A phenylalanine on the target's N-terminal helix lay at the center of this site, surrounded by binder side chains. The target was a methyltransferase type 11 domain-containing protein from Dikarya.

Target sequence: MELFLFVHFFFSLYPPTYTNFPNMTTFSKTNFKSLNYNSFRPHYPPSFYKILADYVTKVESPLPINLPIDKTIDLGCGTGVATYPLLNISTNVIGVDLSSKMIETANSLIEKNLQTLGINNPTSTSRIKFITGSVEEFVKQQQQNKDHSVASTLEPNSIDLITAAQCIHWFQDYNSFFQNCHQLLKNDTGVLAYFFYNDPKIVEFSGPAREDIPKEEILKLSYQVYNKYVYDDDNYIGQYWEQPGRNILKHFCQQVNEKIPRDLYTDIVINTFKPSIEKNNSGNTSIANEEVDLDLKKIGISIQDYIDYISTYSGFHNYKEVTGNDDLLTNEFVKEVIEVTGWDLAKTKIDLVWNTGYTFIRKRKST

Starting 75-residue minibinder: MKFSDEEIDEAIEIIWNAKKAMLEEVFRRRLKMFFIALNKLLGLGKKDEIDDFVERMMETENKEEMKKVFIDFLS

In silico complex, binder last:
Amino acid sequence: MELFLFVHFFFSLYPPTYTNFPNMTTFSKTNFKSLNYNSFRPHYPPSFYKILADYVTKVESPLPINLPIDKTIDLGCGTGVATYPLLNISTNVIGVDLSSKMIETANSLIEKNLQTLGINNPTSTSRIKFITGSVEEFVKQQQQNKDHSVASTLEPNSIDLITAAQCIHWFQDYNSFFQNCHQLLKNDTGVLAYFFYNDPKIVEFSGPAREDIPKEEILKLSYQVYNKYVYDDDNYIGQYWEQPGRNILKHFCQQVNEKIPRDLYTDIVINTFKPSIEKNNSGNTSIANEEVDLDLKKIGISIQDYIDYISTYSGFHNYKEVTGNDDLLTNEFVKEVIEVTGWDLAKTKIDLVWNTGYTFIRKRKST
Amino acid sequence: MKFSDEEIDEAIEIIWNAKKAMLEEVFRRRLKMFFIALNKLLGLGKKDEIDDFVERMMETENKEEMKKVFIDFLS
Repeated sequence: MELFLFVHFFFSLYPPTYTNFPNMTTFSKTNFKSLNYNSFRPHYPPSFYKILADYVTKVESPLPINLPIDKTIDLGCGTGVATYPLLNISTNVIGVDLSSKMIETANSLIEKNLQTLGINNPTSTSRIKFITGSVEEFVKQQQQNKDHSVASTLEPNSIDLITAAQCIHWFQDYNSFFQNCHQLLKNDTGVLAYFFYNDPKIVEFSGPAREDIPKEEILKLSYQVYNKYVYDDDNYIGQYWEQPGRNILKHFCQQVNEKIPRDLYTDIVINTFKPSIEKNNSGNTSIANEEVDLDLKKIGISIQDYIDYISTYSGFHNYKEVTGNDDLLTNEFVKEVIEVTGWDLAKTKIDLVWNTGYTFIRKRKST
Repeated sequence: MKFSDEEIDEAIEIIWNAKKAMLEEVFRRRLKMFFIALNKLLGLGKKDEIDDFVERMMETENKEEMKKVFIDFLS
């Protein structure tokens, strides 16, 4: 192997100062399969967007806030999978991403995606657009703009809702992030919402299994194998995660929540949901604690479907690049899962439920 | 496996520019993954020394210092 190419792989020229993409470190070059890549991942259901809409409209204001709101920015939008449902909340939606490649793909798919969603009005293509950028860049553009008619320039205090789906844990400077969002958000009513999922749990199975131990113990053993390969054993995926972002996500973005500037934001709602009976009760600085199930699940899937999902992990991609072992999941992992559970790769069906969470915050009223 | 001085200089240029351009935590993680991979590829037997070499690289103040640390890792 040529030393130059080896070094270049690890130290690519794209620094992640505002990366919004958990899988972008190895994915950003020429990967045309962005939509196929997302086919293995759970999607936020309509019931989640109803929860978000209820928060947005639940404001003590002289004027009631009704849907649709005017302007929403979706950060870390990728190709727009989580962006389109926001059209049910907001008249205008702008997807924002640091990857110009993702944005090019997102814009090329607007007409097709609107048609698939049944949004066929000819003017609907003007309600959604995707741009390369960041919140920091938008704030800087405001400082230089004297002509308010410039369409690409956002006015201060003009955005009803800023969302970040599955990406806040990759941000690098939360202090600046919260301040920049605050400057763009509409006074008194502007909302910042970030939401995420982390580990799946196998909560049910059918088909062949061990008969010498209870079902609940089988499920526990399967999760111990998951933890070993994904987190705990340094010989496997655990040490290859991008950090601190993966740890922030694993802890339900608690480290981000702790950095919310309380002089700028209020009405903080923090939701954490696990399928297990254990709660996050460490006694930290959370203001609100809700345990609403966001209904991220896959029912009756194969063990191969489970493996295919884990294969999308950026930690697994990094593991493969560093070790050259492409077969970890399809060989060692699945063999150990089958050994401890008695499951049959061809016959066993499983149900997955994800750990999920969100944090909703409102721009504090000027007094 | 041996690398020419020119190959090492090219590597140091890339690593140094990354150190200046990346956030400290990101660079530290990339550096650790790099040393783990290189140690395994070359069979250097330095598994228990990786963290020490990462910190020595982080403490460098110029390319010449970085090159010395990298050559020491390879030896």

All structures and binding outcomes here were predictions, with no experimental measurements behind them.

That phenylalanine, Phe11, formed a hydrophobic patch with target Leu3, Phe4, Phe6, Val7 and Phe10. Binder helices 1 and 2 covered it, and helix 2 also reached target Glu242, Gln243 and Val322. Each variant carried replacements in the binder and was compared with the baseline, the best design up to that point.

F3S+R29L+F34L altered the binder's N-terminal loop and helix 2. Phe3 had rested on target Leu3, Arg29 on target Gln243, and Phe34 on target Phe6, Val7, Phe10 and Phe11. The variant was a poorer predicted binder. It had no reliable placement, perhaps because it had lost aromatic packing, though no single replacement could be blamed.

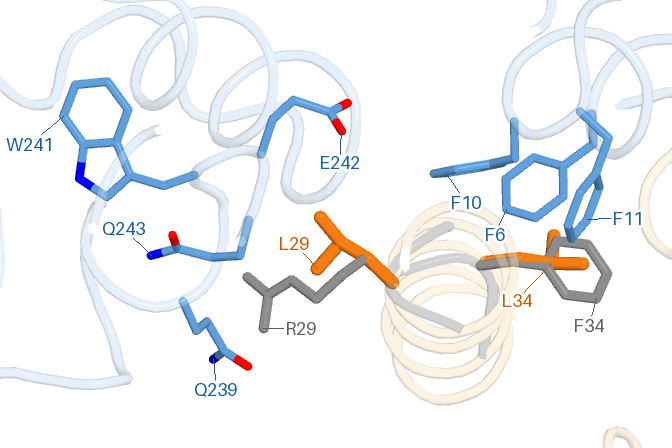
F34L and R29L, laid onto the earlier design's pose near target Phe10, Phe11 and Gln243, with old side chains gray, new ones orange and target residues blue. Only one of the repeated predictions is pictured each time, with dashes for its possible hydrogen bonds; some don't hold up in repeat predictions, and the text doesn't count them.

K40R replaced a helix 2 lysine that grazed target Thr323. It was predicted to be neutral and was not kept. Arg40 lay against Thr323 and hydrogen-bonded to the target backbone at Val322 and Thr323, a reminder that added contacts need not bring a net gain.

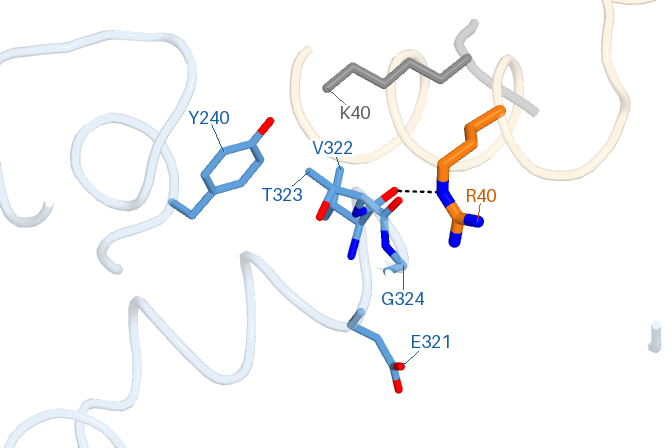
K40R beside target Val322 and Thr323.

In E7Q+L23F+F34K, Glu7 of helix 1 had brushed target Leu3, loop residue Leu23 had met target Gln172, and Phe34 had sat on the hydrophobic patch. The combination was computed to be unfavorable. No dependable complex emerged, plausibly because burying a charged lysine among phenylalanines is costly.

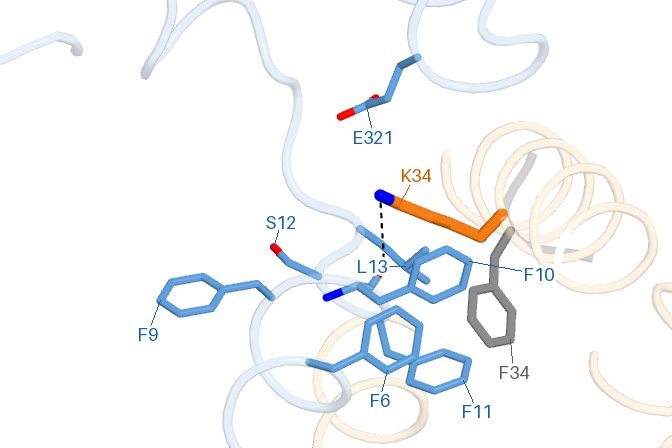
F34K near target Phe6, Phe10 and Phe11.

I14V+R29S+K32R changed Ile14 of helix 1, which touched target Phe4 and Val7, along with Arg29 on target Gln243 and Lys32, which skimmed target Gln239. Predicted binding was essentially unchanged, and the baseline stayed. Val14 kept its partners and added target His8, Ser29 hydrogen-bonded to the Gln243 backbone, and Arg32 found no lasting partner. Binder Val26 and Ile36 also gained contacts, which may have offset the shortened side chains.

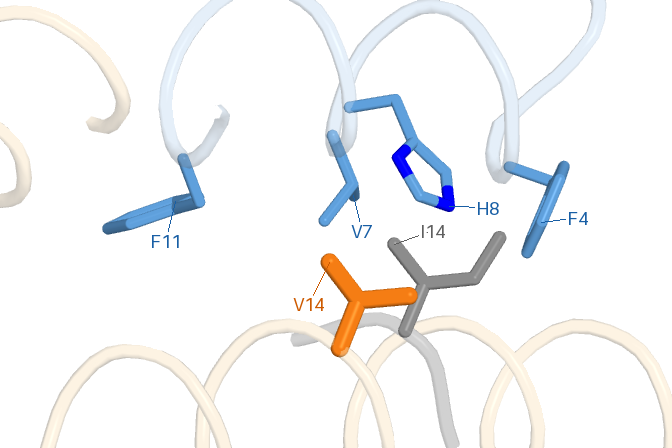
I14V with target Phe4, Val7 and His8.

M22L+K40R+L41K involved loop residue Met22, on target Phe11, and two helix 2 residues: Lys40, near target Thr323, and Leu41, against target Met1 and Phe6. The modelled interface improved greatly, and this became the baseline. Leu22 and its neighbor Ala21 now touched target Leu13. Arg40 hydrogen-bonded to the target backbone at Glu321 and Val322, while Lys41 retained leucine's contacts and formed a salt bridge with target Glu321. Lysine may have suited this edge of the patch because its hydrocarbon stem can pack while its tip pairs with an acid. Since K40R alone had been neutral, the gain probably required at least one of its companions.

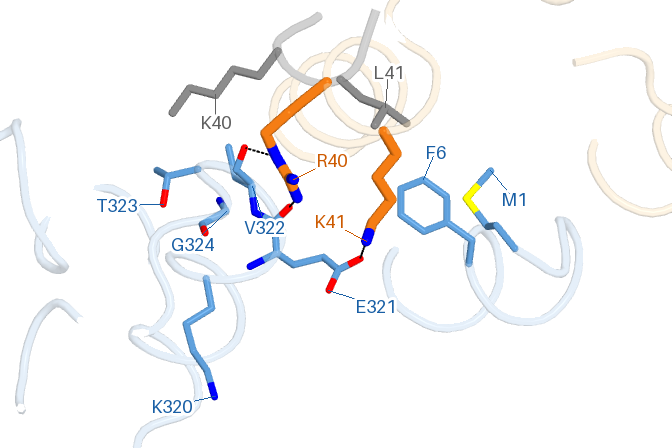
K40R and L41K beside target Met1, Phe6, Glu321 and Val322.

N17Q+A18V+R30M replaced Asn17, which had no regular partner, Ala18, which lay on target Phe11, and Arg30 of helix 2. That arginine had also packed on Phe11, bonded to the target backbone at Phe10 and Ser12, and paired with target Glu242. The variant was predicted to impair binding severely and could not be placed with confidence. Methionine cannot reproduce those polar bonds, although crowding by Val18 might also have contributed.

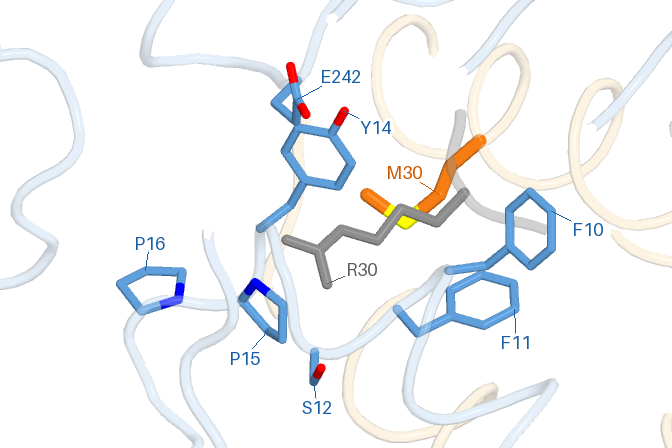
R30M near target Phe10, Ser12 and Glu242.

R29N replaced an arginine that now hydrogen-bonded to the target backbone at Gln239 and Trp241 while leaning on Gln243. It was predicted to be strongly deleterious. Asn29 kept the Trp241 bond and Gln243 contact but lost Gln239, and farther away binder Arg40 and Lys41 lost their bonds to target Glu321. Arginine's reach may have helped seat the whole helix.

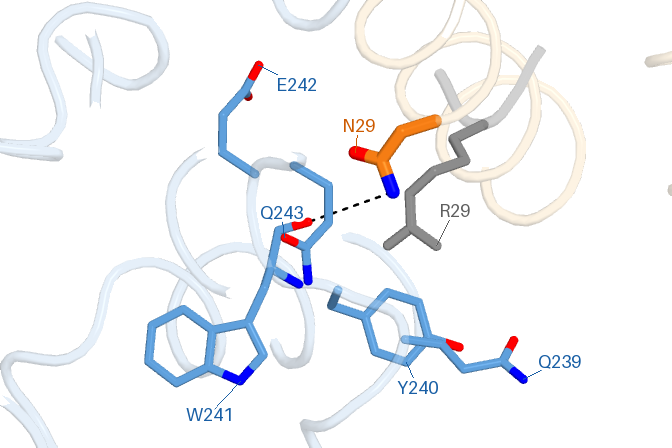
R29N beside target Gln239, Trp241 and Gln243.

I36L exchanged a helix 2 residue resting on target Val322 for its isomer. The result was a better predicted binder and became the baseline. Leu36 touched the same valine, so the contacts did not explain the gain; leucine's greater preference for helices was one possibility.

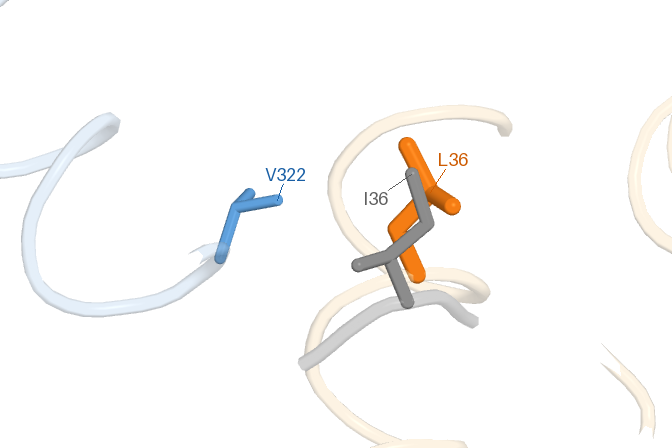
I36L next to target Val322.

I15Q+L31K changed Ile15 of helix 1, on target Val7 and Phe11, and Leu31 of helix 2, also on Phe11. The pair was computed to be highly unfavorable. No convincing bound arrangement remained, probably because polar side chains made a poor cover for the aromatic ring.

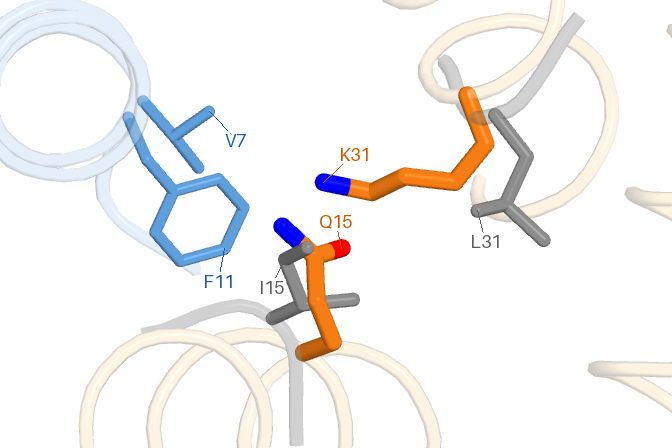
I15Q and L31K around target Val7 and Phe11.

In E10V+R30F+M33F, binder Glu10 had brushed target Phe4, Arg30 had held its backbone bonds and salt bridge, and Met33 had nestled among target Phe10, Tyr240, Asn318 and Val322. The modelled interface deteriorated sharply, leaving the binder's position uncertain. Loss of the Arg30 polar network was again a likely cause, though it was not isolated.

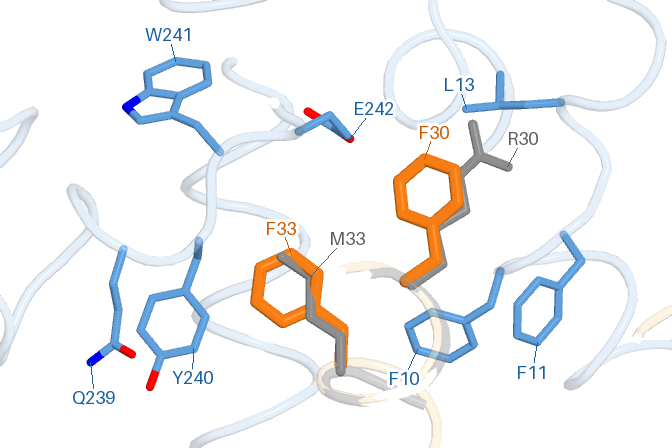
M33F and R30F near target Phe10, Phe11, Tyr240 and Glu242.

R29N was then tried on the Leu36 baseline, where Arg29 still bonded to target Gln239 and Trp241. This variant was a far poorer predicted binder. Asn29 merely skimmed target Trp241, Glu242 and Gln243, supporting the idea that asparagine could not reproduce arginine's hold on this backbone.

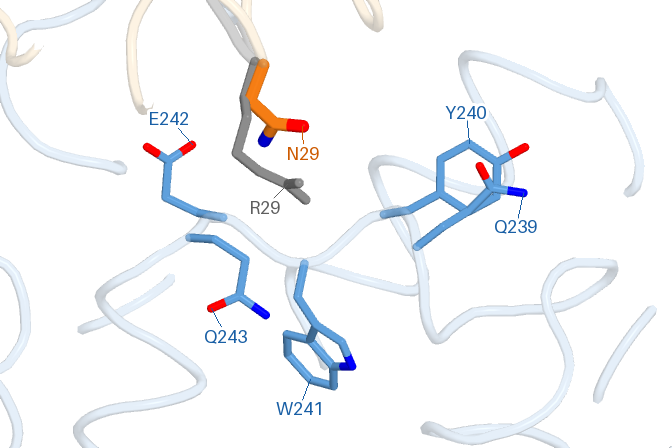
R29N with target Gln239, Trp241, Glu242 and Gln243.

M33L replaced the helix 2 methionine lying among target Phe10, Tyr240, Asn318 and Val322. It was predicted to be neutral and was not adopted. Leu33 retained only Phe10, and binder Arg30 lost its salt bridge to target Glu242. The contacts did not explain this tolerance, but they suggested that the salt bridge itself was dispensable here.

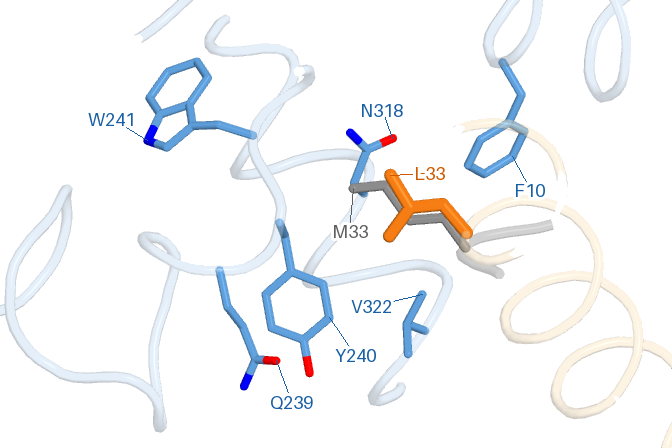
M33L among target Phe10, Tyr240, Asn318 and Val322.

V26T+R29T+M33F lay wholly in helix 2. Val26 had lightly touched target Gln172 and Glu242 through Pro244, Arg29 had bonded to the target backbone, and Met33 had filled the space beside target Phe10 and Tyr240. Together they were predicted to impair binding greatly. Thr26 gained a backbone bond to target Gln243 and Phe33 kept methionine's partners, but Thr29 made no persistent contact. That loss was a plausible cause, since the serine tolerated earlier had found a backbone bond of its own.

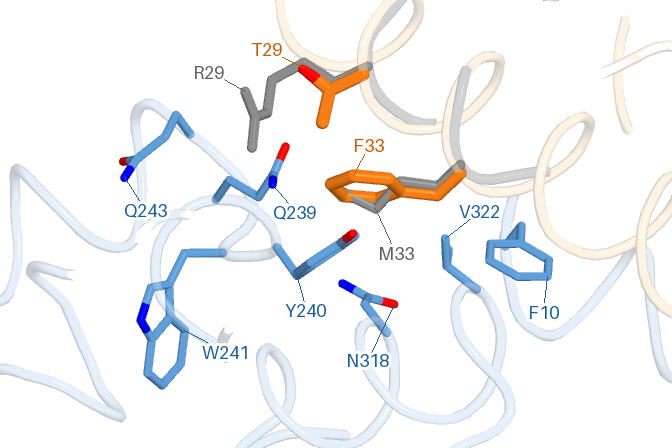
M33F and R29T near target Phe10, Gln239, Tyr240 and Trp241.

E7Q+F27L changed Glu7, at the fringe of target Leu3, and Phe27 of helix 2, which lay on target Phe11. The pair was predicted to be beneficial and was carried forward. Both new residues kept the old contacts, leaving the reason unclear. Leucine may have fitted the crowded surroundings of Phe11 better, or removing a charge may have helped.

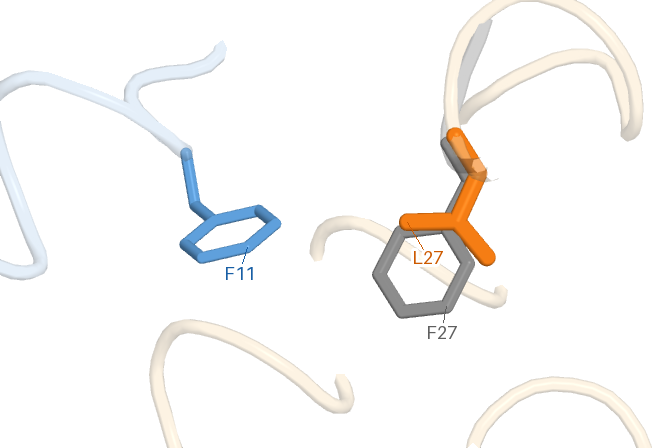
F27L beside target Phe11.

F34E put glutamate in place of the ring that contacted target Phe6, Val7, Phe10 and Phe11. It was computed to be strongly unfavorable, and no trustworthy placement was found. As a lone replacement, it gave the clearest evidence that this position was ill suited to an acid, presumably because the charge had to shed water against a nonpolar surface.

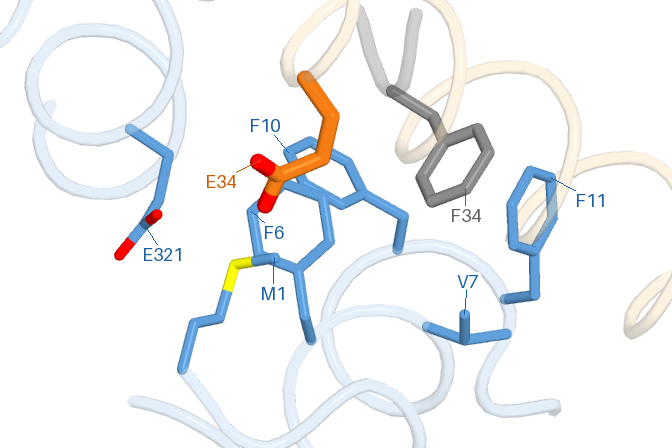
F34E, laid onto the earlier design's pose, with target Phe6, Val7, Phe10 and Phe11.

The best design overall was E7Q+M22L+F27L+I36L+K40R+L41K, a far better predicted binder than the start, with a confidently modelled interface.

Final sequence: MKFSDEQIDEAIEIIWNAKKALLEEVLRRRLKMFFLALNRKLGLGKKDEIDDFVERMMETENKEEMKKVFIDFLS

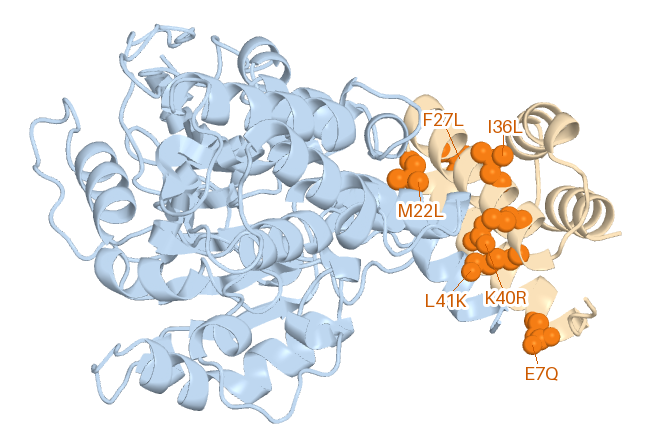
The final complex, with the target pale blue, the binder pale orange and side chains that differ from the start as orange spheres.

For this target, the predictions favored a hydrophobic center, with binder Phe34 on the aromatic patch, Ile15, Leu27 and Leu31 around target Phe11, methionine or leucine at binder position 33, and Leu36 on target Val322. At the rim they favored long, positively charged side chains: Arg29 and Arg30 bonding to the target backbone, and Lys41 reaching target Glu321, introduced together with Leu22 and Arg40. They disfavored variants that put charged or polar groups into the center, removed Arg30, or replaced Arg29 with asparagine or threonine.